Researcher: The target is an ABM domain-containing protein from Rhodobacterales: MSKHVAEIVTFKLADGVSPADFTALMQRTEGFVRAQDGFVTRQLSQSEDGSWTDYVVWKDMATAQKVAQEFMQQDFTPEVMAAIAPDSASMRHEEVLWQMAP

The starting binder is a nanobody, numbered sequentially along its chain: QVQLVESGGGLVRTGGSLRLSCAASGSDGRLPMWKWYRQAPGLQREWIATIAIFRLAVYASSVEGRFTGSRENEETVYLYLNNLEPEDTAVYYCEVYDAKEKRYYWGQGTQVTVSS

Predicted starting complex, target first:
Amino acid sequence: MSKHVAEIVTFKLADGVSPADFTALMQRTEGFVRAQDGFVTRQLSQSEDGSWTDYVVWKDMATAQKVAQEFMQQDFTPEVMAAIAPDSASMRHEEVLWQMAP
Amino acid sequence: QVQLVESGGGLVRTGGSLRLSCAASGSDGRLPMWKWYRQAPGLQREWIATIAIFRLAVYASSVEGRFTGSRENEETVYLYLNNLEPEDTAVYYCEVYDAKEKRYYWGQGTQVTVSS
């Protein structure tokens, strides 16, 4: 009965962090995210203005909340937080009303 | 080397509120993640809150809905303690991660005492 939830985080990189280094850093989170029972899909992208988007779809809001709490406890998390420019990030959750895939 | 000082503890009656602060000095880098712990007499230190950049905060279930953390600036965080109960009596500690040195620092703690 629960709808899928998109968790959308937008941010800028901290000074001195290259796109390639940040991408590699975020790839260190793959095992943790993939292991979550309610994980659906994830993509990381960058716009031309230098803004980044981490777009994750979870099976429901309860899963999104549980994963957020567990994410804050992982060994990679301090480095991820250090790589994001202070006060540049925002996060929102949206109900997924329709999905399409090949 | 980062030094942390917690403050704002004290004696308060059941149902009361306090604001704890944790102030860092001596940092030459970013402090992206802050944690609050507490230790009651005879018990092990208990994690109670994590406060990160972009206003992410997570709480232990024992304090969720009653305690709120906030980041004031790069070197100061607060922990608002509301609806306090005698079981909240403890020494409260903060911990911060220094991203430049890639190490954690602890404060000396601030005592919170909740009377009936």
């Amino acid at each position: 009965m629960s709808k899928h939830v998109a968790e959308i985080v937008t941010f800028k990189l901290a000074d001195g962090v290259s796109p390639a280094d940040f991408t590699a850093l975020m790839q260190r989170t793959e095992g943790f995210v993939r292991a979550q029972d309610g994980f659906v899909t994830r993509q990381l992208s960058q716009s031309e203005d230098g803004s980044w988007t981490d777009y994750v779809v979870w099976k429901d809001m309860a899963t999104a909340q549980k994963v957020a709490q567990e994410f804050m406890q992982q060994d990679f998390t301090p480095e991820v937080m250090a790589a994001i420019a202070p006060d540049s990030a925002s996060m929102r959750h949206e109900e997924v009303l329709w999905q399409m895939a090949p | 080397q980062v030094q942390l000082v917690e403050s704002g503890g004290g004696l308060v009656r059941t149902g009361g509120s306090l604001r704890l602060s944790c102030a860092a000095s001596g940092s030459d880098g970013r402090l992206p993640m802050w944690k609050w712990y507490r230790q009651a007499p005879g018990l092990q230190r208990e994690w109670i809150a994590t406060i990160a950049i972009f206003r992410l905060a997570v709480y232990a279930s024992s304090v969720e809905g009653r305690f709120t953390g906030s980041r004031e600036n790069e070197e100061t965080v607060y922990l608002y303690l509301n609806n306090l109960e005698p079981e909240d009596t403890a020494v409260y500690y903060c911990e911060v991660y220094d991203a430049k040195e890639k190490r954690y620092y602890w404060g000396q703690g601030t005592q919170v005492t909740v009377s009936s």

Modeller: All structures and changes in binding here are computed predictions, not laboratory measurements.

Researcher: The first round changes the binder's phenylalanine 54 to leucine, in CDR2, where the ring rests against target Ala89. What happens?

Modeller: The ranking hardly moves, so the starting design remains the template, the best design so far. Leucine also touches Ala89, which suggests that this contact needs no aromatic ring.

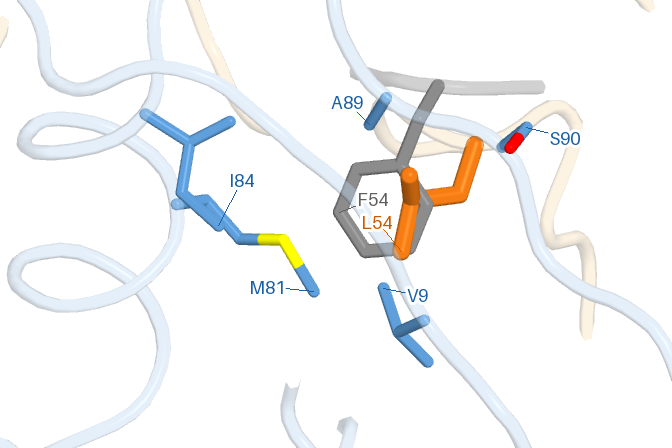
Phenylalanine 54 (gray, old) to leucine (orange, new), with target residues including Met81, Ile84 and Ala89 in blue. Each close-up shows one of several predicted models, with close polar atoms joined by dashes; the text follows the consensus of the predictions, so the two can differ.

Researcher: In CDR1, Arg30 hydrogen-bonds to the backbone of target Ala82 and touches Pro86. What about arginine 30 to lysine?

Modeller: It is predicted to be harmless, but is not kept. Lysine finds no lasting partner on the target, so arginine's contacts seem dispensable.

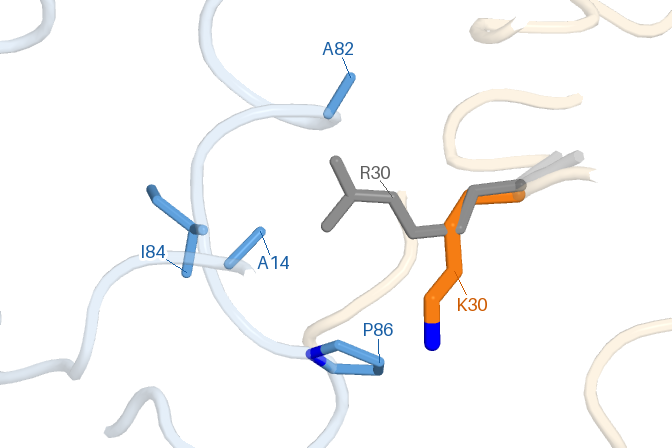
Arginine 30 to lysine, with target Ala82, Ile84 and Pro86.

Researcher: And tyrosine 104 to tryptophan, in CDR3? The tyrosine only grazes target Pro78.

Modeller: That ranks better and becomes the template. Tryptophan settles against Pro78, probably because its broader ring covers the proline more fully. Elsewhere, binder Met33 reaches target Met72, and binder Arg71 forms a salt bridge with target Asp87.

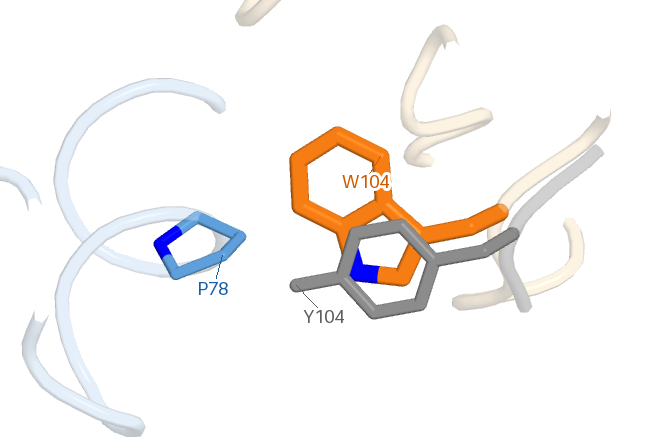
Tyrosine 104 to tryptophan, beside target Pro78.

Researcher: Binder Arg30 still meets target Ala82 and Pro86. How does arginine 30 to tyrosine fare?

Modeller: Predicted affinity is about the same, and arginine stays. Tyrosine lies against both residues and hydrogen-bonds to the backbone of target Ile84, apparently an even trade.

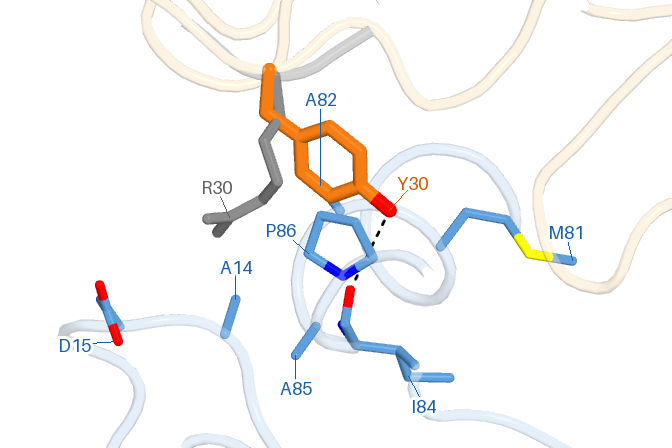
Arginine 30 to tyrosine, with target Ala82, Ile84 and Pro86.

Researcher: Next is methionine 33 to glutamate. This CDR1 methionine touches target Met72, Thr77 and Pro78.

Modeller: The result is a poorer predicted binder and is dropped. Glutamate retains only Pro78, and binder Ala52 loses target Met81. A charged group probably suits this largely nonpolar patch badly.

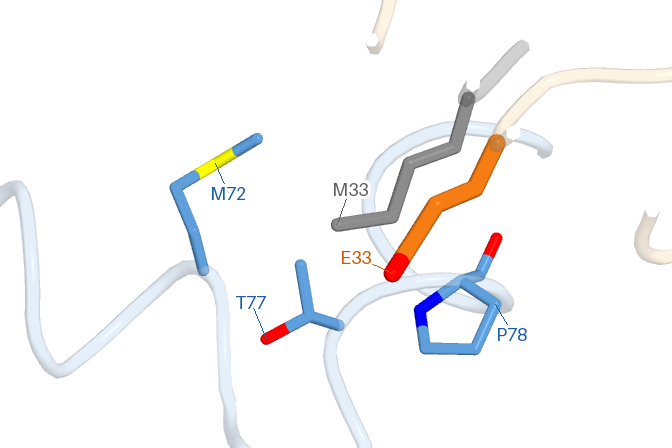
Methionine 33 to glutamate, with target Met72, Thr77 and Pro78.

Researcher: What about isoleucine 53 to alanine, in CDR2? The isoleucine sits against target Met81 and Ile84.

Modeller: It ranks far better and is carried forward. Alanine only brushes the target, but contacts shift elsewhere. Binder Lys35 hydrogen-bonds to target Gln73 and the Met72 backbone, binder Trp47 meets target Gln69, and binder Phe54 leaves target Met81, Ile84 and Ala89. Removing isoleucine may let the nanobody seat itself differently.

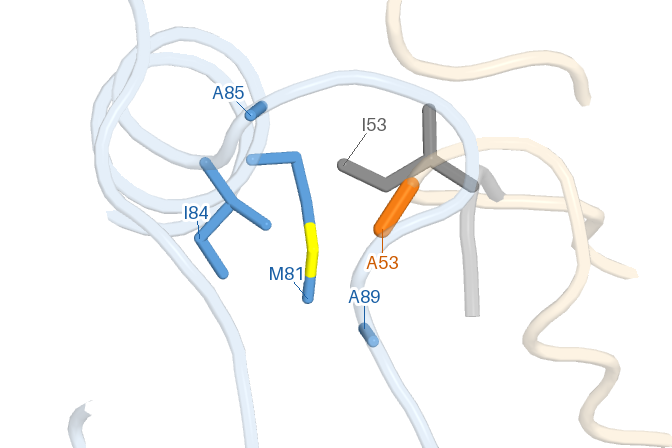
Isoleucine 53 to alanine, with target Met81, Ile84 and Ala89.

Researcher: On that template, what does arginine 30 to tryptophan do to the binder's contacts with target Pro86 and the Ala82 backbone?

Modeller: The ranking is essentially unchanged, so the template stands. Tryptophan touches both residues without the hydrogen bond, again suggesting that the bond matters little.

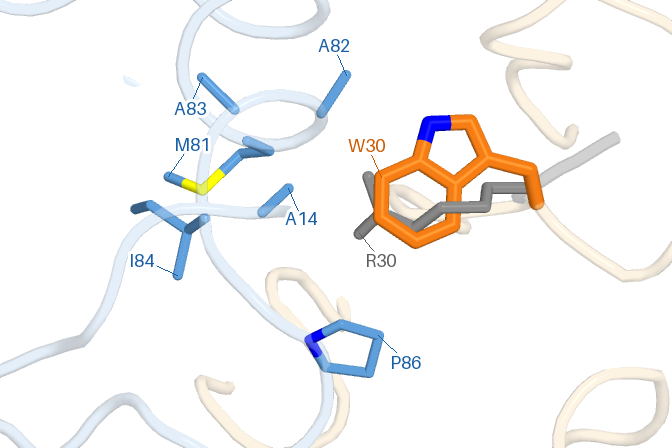
Arginine 30 to tryptophan, near target Ala82 and Pro86.

Researcher: In CDR2, Leu56 now lies against target Ala89 and Ser90. Suppose we change leucine 56 to phenylalanine.

Modeller: Predicted affinity is lower, and leucine stays. The ring contacts target Met72 and Met91 instead. Binder Lys35 loses its hydrogen bonds, and binder Phe54 moves from target Pro86 to Met81 and Ala89. The extra bulk may disturb the seating.

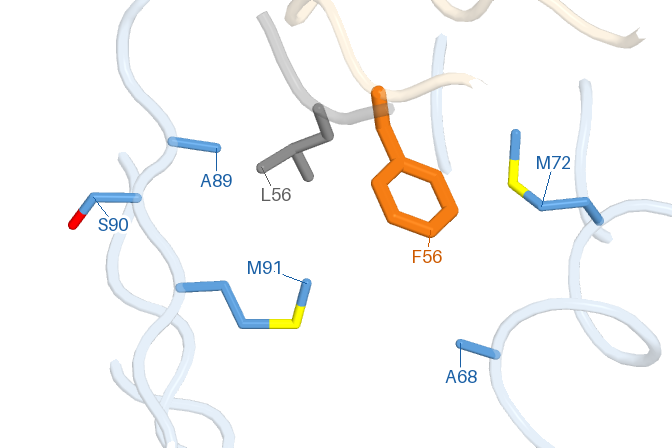
Leucine 56 to phenylalanine, with target Met72, Ala89, Ser90 and Met91.

Researcher: And tyrosine 97 to phenylalanine? This CDR3 tyrosine leans on target Pro78.

Modeller: That ranks far worse and is discarded. The ring still meets Pro78, but binder Lys35 loses its hydrogen bonds and binder Phe54 shifts back toward target Met81. The missing hydroxyl appears important, though it has no evident bonding partner on the target.

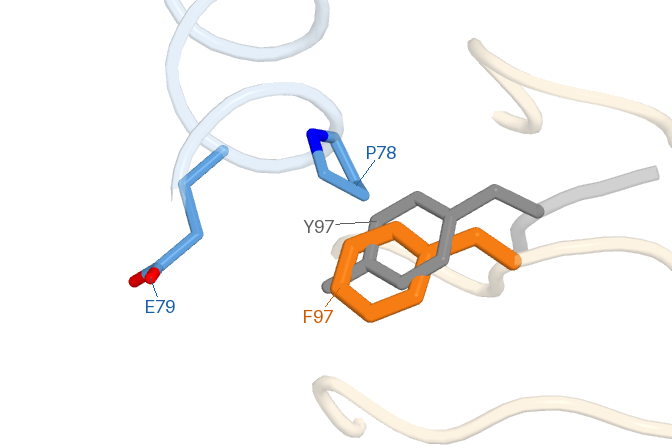
Tyrosine 97 to phenylalanine, with target Pro78 and Glu79.

Researcher: What about tyrosine 97 to alanine, at that same contact with target Pro78?

Modeller: It is a far poorer predicted binder, so tyrosine remains. Alanine still touches Pro78, while binder Ser61 loses its hydrogen bond to target Gln69 and binder Ala52 gains target Met72. Both replacements lack the hydroxyl, which might support the binder's shape, but the contacts do not establish that.

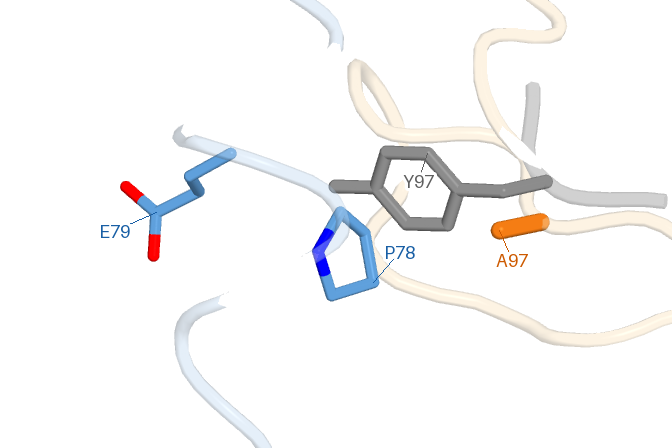
Tyrosine 97 to alanine, with target Pro78 and Glu79.

Researcher: Binder Phe54 rests on target Pro86 and Asp87 in this template. How does phenylalanine 54 to isoleucine do?

Modeller: It is predicted to be harmful and is left behind. Isoleucine contacts target Met81, Ile84 and Ala89. Binder Ala53 and Arg71 gain polar contacts with target Asp87, but binder Lys35 loses its bonds. Since leucine is tolerated in the starting design, the cost may reflect isoleucine's shape or the altered seating.

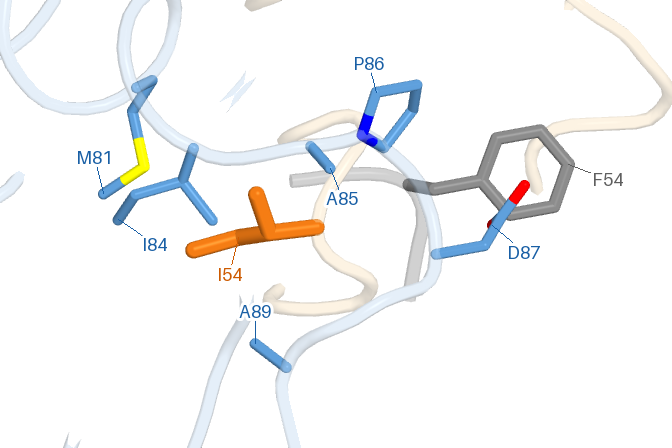
Phenylalanine 54 to isoleucine, with target Met81, Ile84, Pro86, Asp87 and Ala89.

Researcher: Its CDR2 neighbor forms a salt bridge with target Asp87. What follows from arginine 55 to glutamate?

Modeller: The design ranks worse, and arginine is retained. Glutamate makes no stable target contact, binder Lys35 loses its bonds, and binder Phe54 shifts. Replacing an attractive charge pair with like charges is the likely cause.

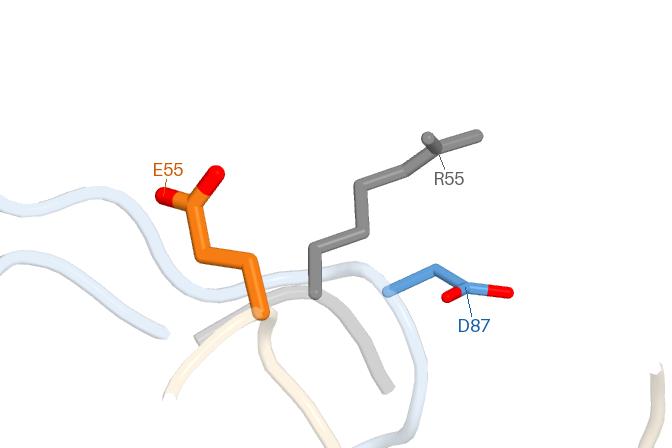
Arginine 55 to glutamate, beside target Asp87.

Researcher: Now lysine 35 to glutamine, in CDR1. The lysine hydrogen-bonds to target Gln73 and the Met72 backbone.

Modeller: Predicted affinity is higher, making this the new template. Glutamine only skims those residues, while binder Met33 gains target Met81. A neutral side chain may be cheaper to shield from water than lysine's charge. This also cautions against blaming the earlier setbacks on losing lysine's bonds.

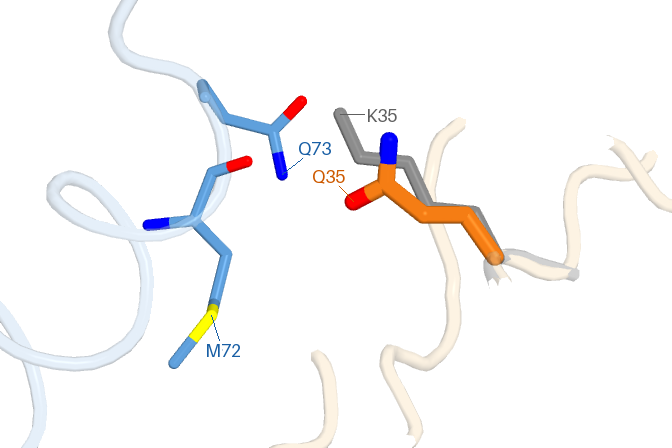
Lysine 35 to glutamine, with target Met72 and Gln73.

Researcher: Binder Ala53 has only glancing contact with target Met81, Ile84, Asp87 and Ala89. What about alanine 53 to valine?

Modeller: It ranks level with the template, so alanine stays. Valine fits against Met81 and Ile84, and its backbone hydrogen-bonds to that of Asp87. These added contacts apparently bring no net benefit.

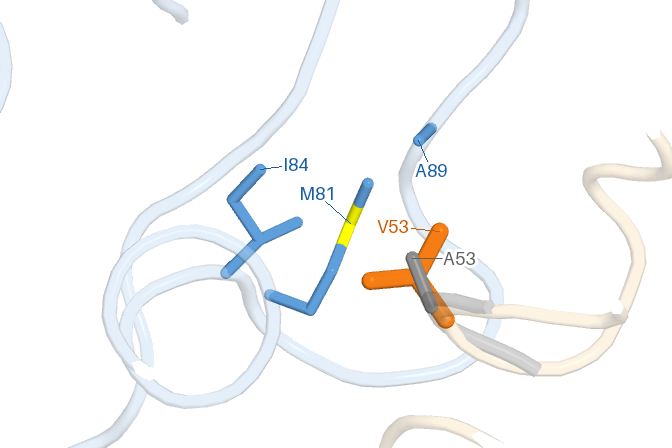
Alanine 53 to valine, with target Met81, Ile84 and Ala89.

Researcher: And valine 58 to phenylalanine? This CDR2 valine meets the target's helical Ala68, Gln69 and Met72.

Modeller: The substitution is predicted to be harmful and is not adopted. The ring trades Gln69 for target Met91, and new contacts appear elsewhere, including a hydrogen bond from binder Gln35 to target Gln73. Compact valine probably fits the helix better nonetheless.

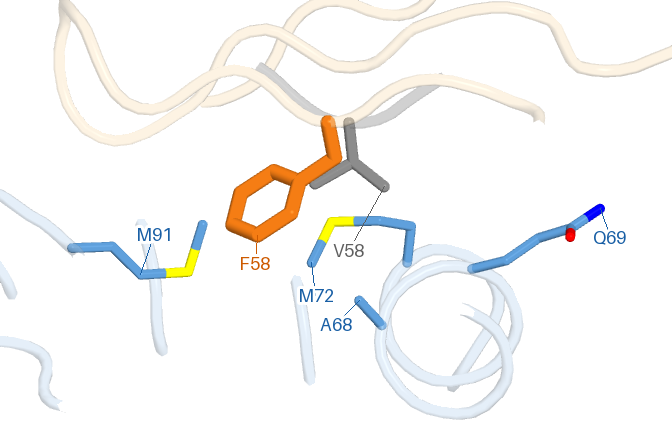
Valine 58 to phenylalanine, with target Ala68, Gln69, Met72 and Met91.

Researcher: What does arginine 30 to tyrosine do on the current template, where the arginine touches target Ala82 and bonds to its backbone?

Modeller: Again the ranking holds steady, and arginine stays. Tyrosine meets target Ala82 and Pro86 and bonds to the Ile84 backbone. This position seems to accept quite varied chemistry.

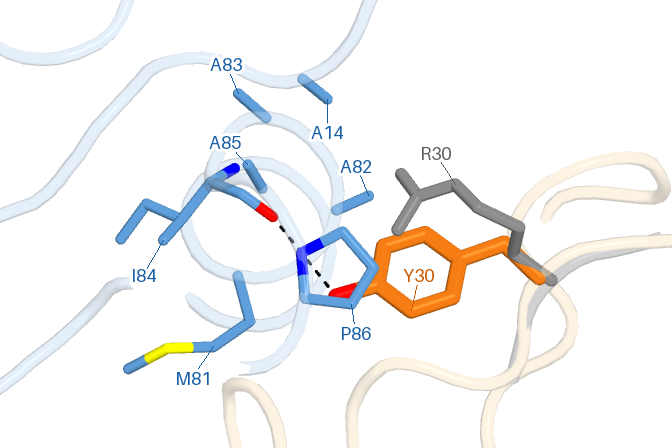
Arginine 30 to tyrosine, shown with target Ala82, Ile84 and Pro86.

Researcher: In CDR2, Thr50 touches target Met72. How about threonine 50 to valine?

Modeller: Predicted affinity is far lower, so threonine is kept. Valine also touches Met72, so the contacts do not explain the drop. The side chains are similar in shape, which points to a role for threonine's hydroxyl, perhaps within the binder.

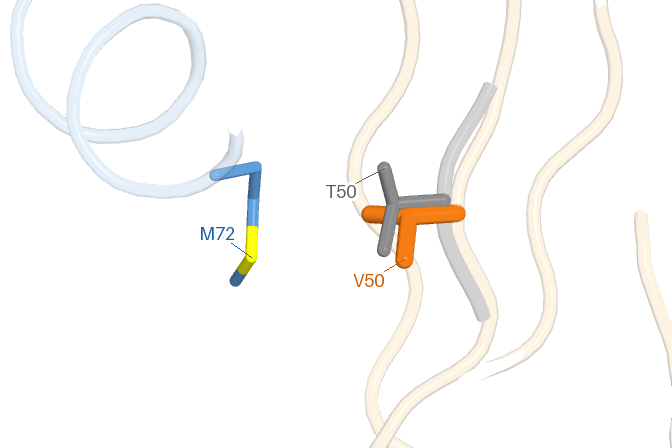
Threonine 50 to valine, beside target Met72.

Researcher: And alanine 53 to leucine, where the alanine just brushes target Met81, Ile84, Asp87 and Ala89?

Modeller: It is predicted to be harmless, and the template is unchanged. Leucine nestles against Met81, Ile84 and Ala89, while binder Leu56 moves from target Ala89 and Ser90 to Met91. With valine and leucine both tolerated, small size alone cannot explain alanine's gain. Isoleucine's particular shape may be the problem, or its effect may depend on the earlier template.

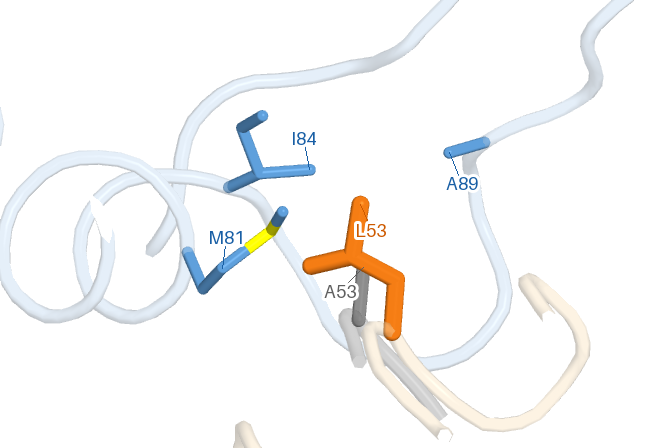
Alanine 53 to leucine, with target Met81, Ile84 and Ala89.

Researcher: Which design is best overall?

Modeller: The one combining tyrosine 104 to tryptophan, isoleucine 53 to alanine and lysine 35 to glutamine. It ranks far better than the start, and its interface is predicted with confidence.

Its sequence is: QVQLVESGGGLVRTGGSLRLSCAASGSDGRLPMWQWYRQAPGLQREWIATIAAFRLAVYASSVEGRFTGSRENEETVYLYLNNLEPEDTAVYYCEVYDAKEKRWYWGQGTQVTVSS

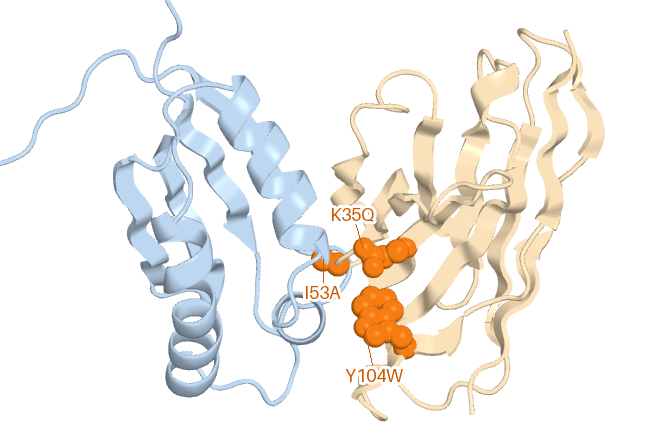
The final complex, with the target pale blue, the binder pale orange and side chains that differ from the start as orange spheres.

Researcher: What does this target want from a binder?

Modeller: The predictions favor covering its nonpolar helical surface. Binder Trp104 and Tyr97 put aromatic rings on target Pro78, flexible binder Met33 spans target Met72, Thr77, Pro78 and Met81, and compact binder Val58 fits against target Ala68, Gln69 and Met72. Around the target's loop, they favor a positive Arg55 opposite target Asp87, Phe54 against target Pro86, and Leu56 beside target Ala89 and Ser90.

In the binder, they also favor keeping the hydroxyls of Thr50 and Tyr97, neutral glutamine over lysine at 35, and alanine, valine or leucine at 53. Position 30 tolerates every replacement tried. They argue against glutamate at 33 or 55, phenylalanine at 56 or 58, and isoleucine at 53 or 54.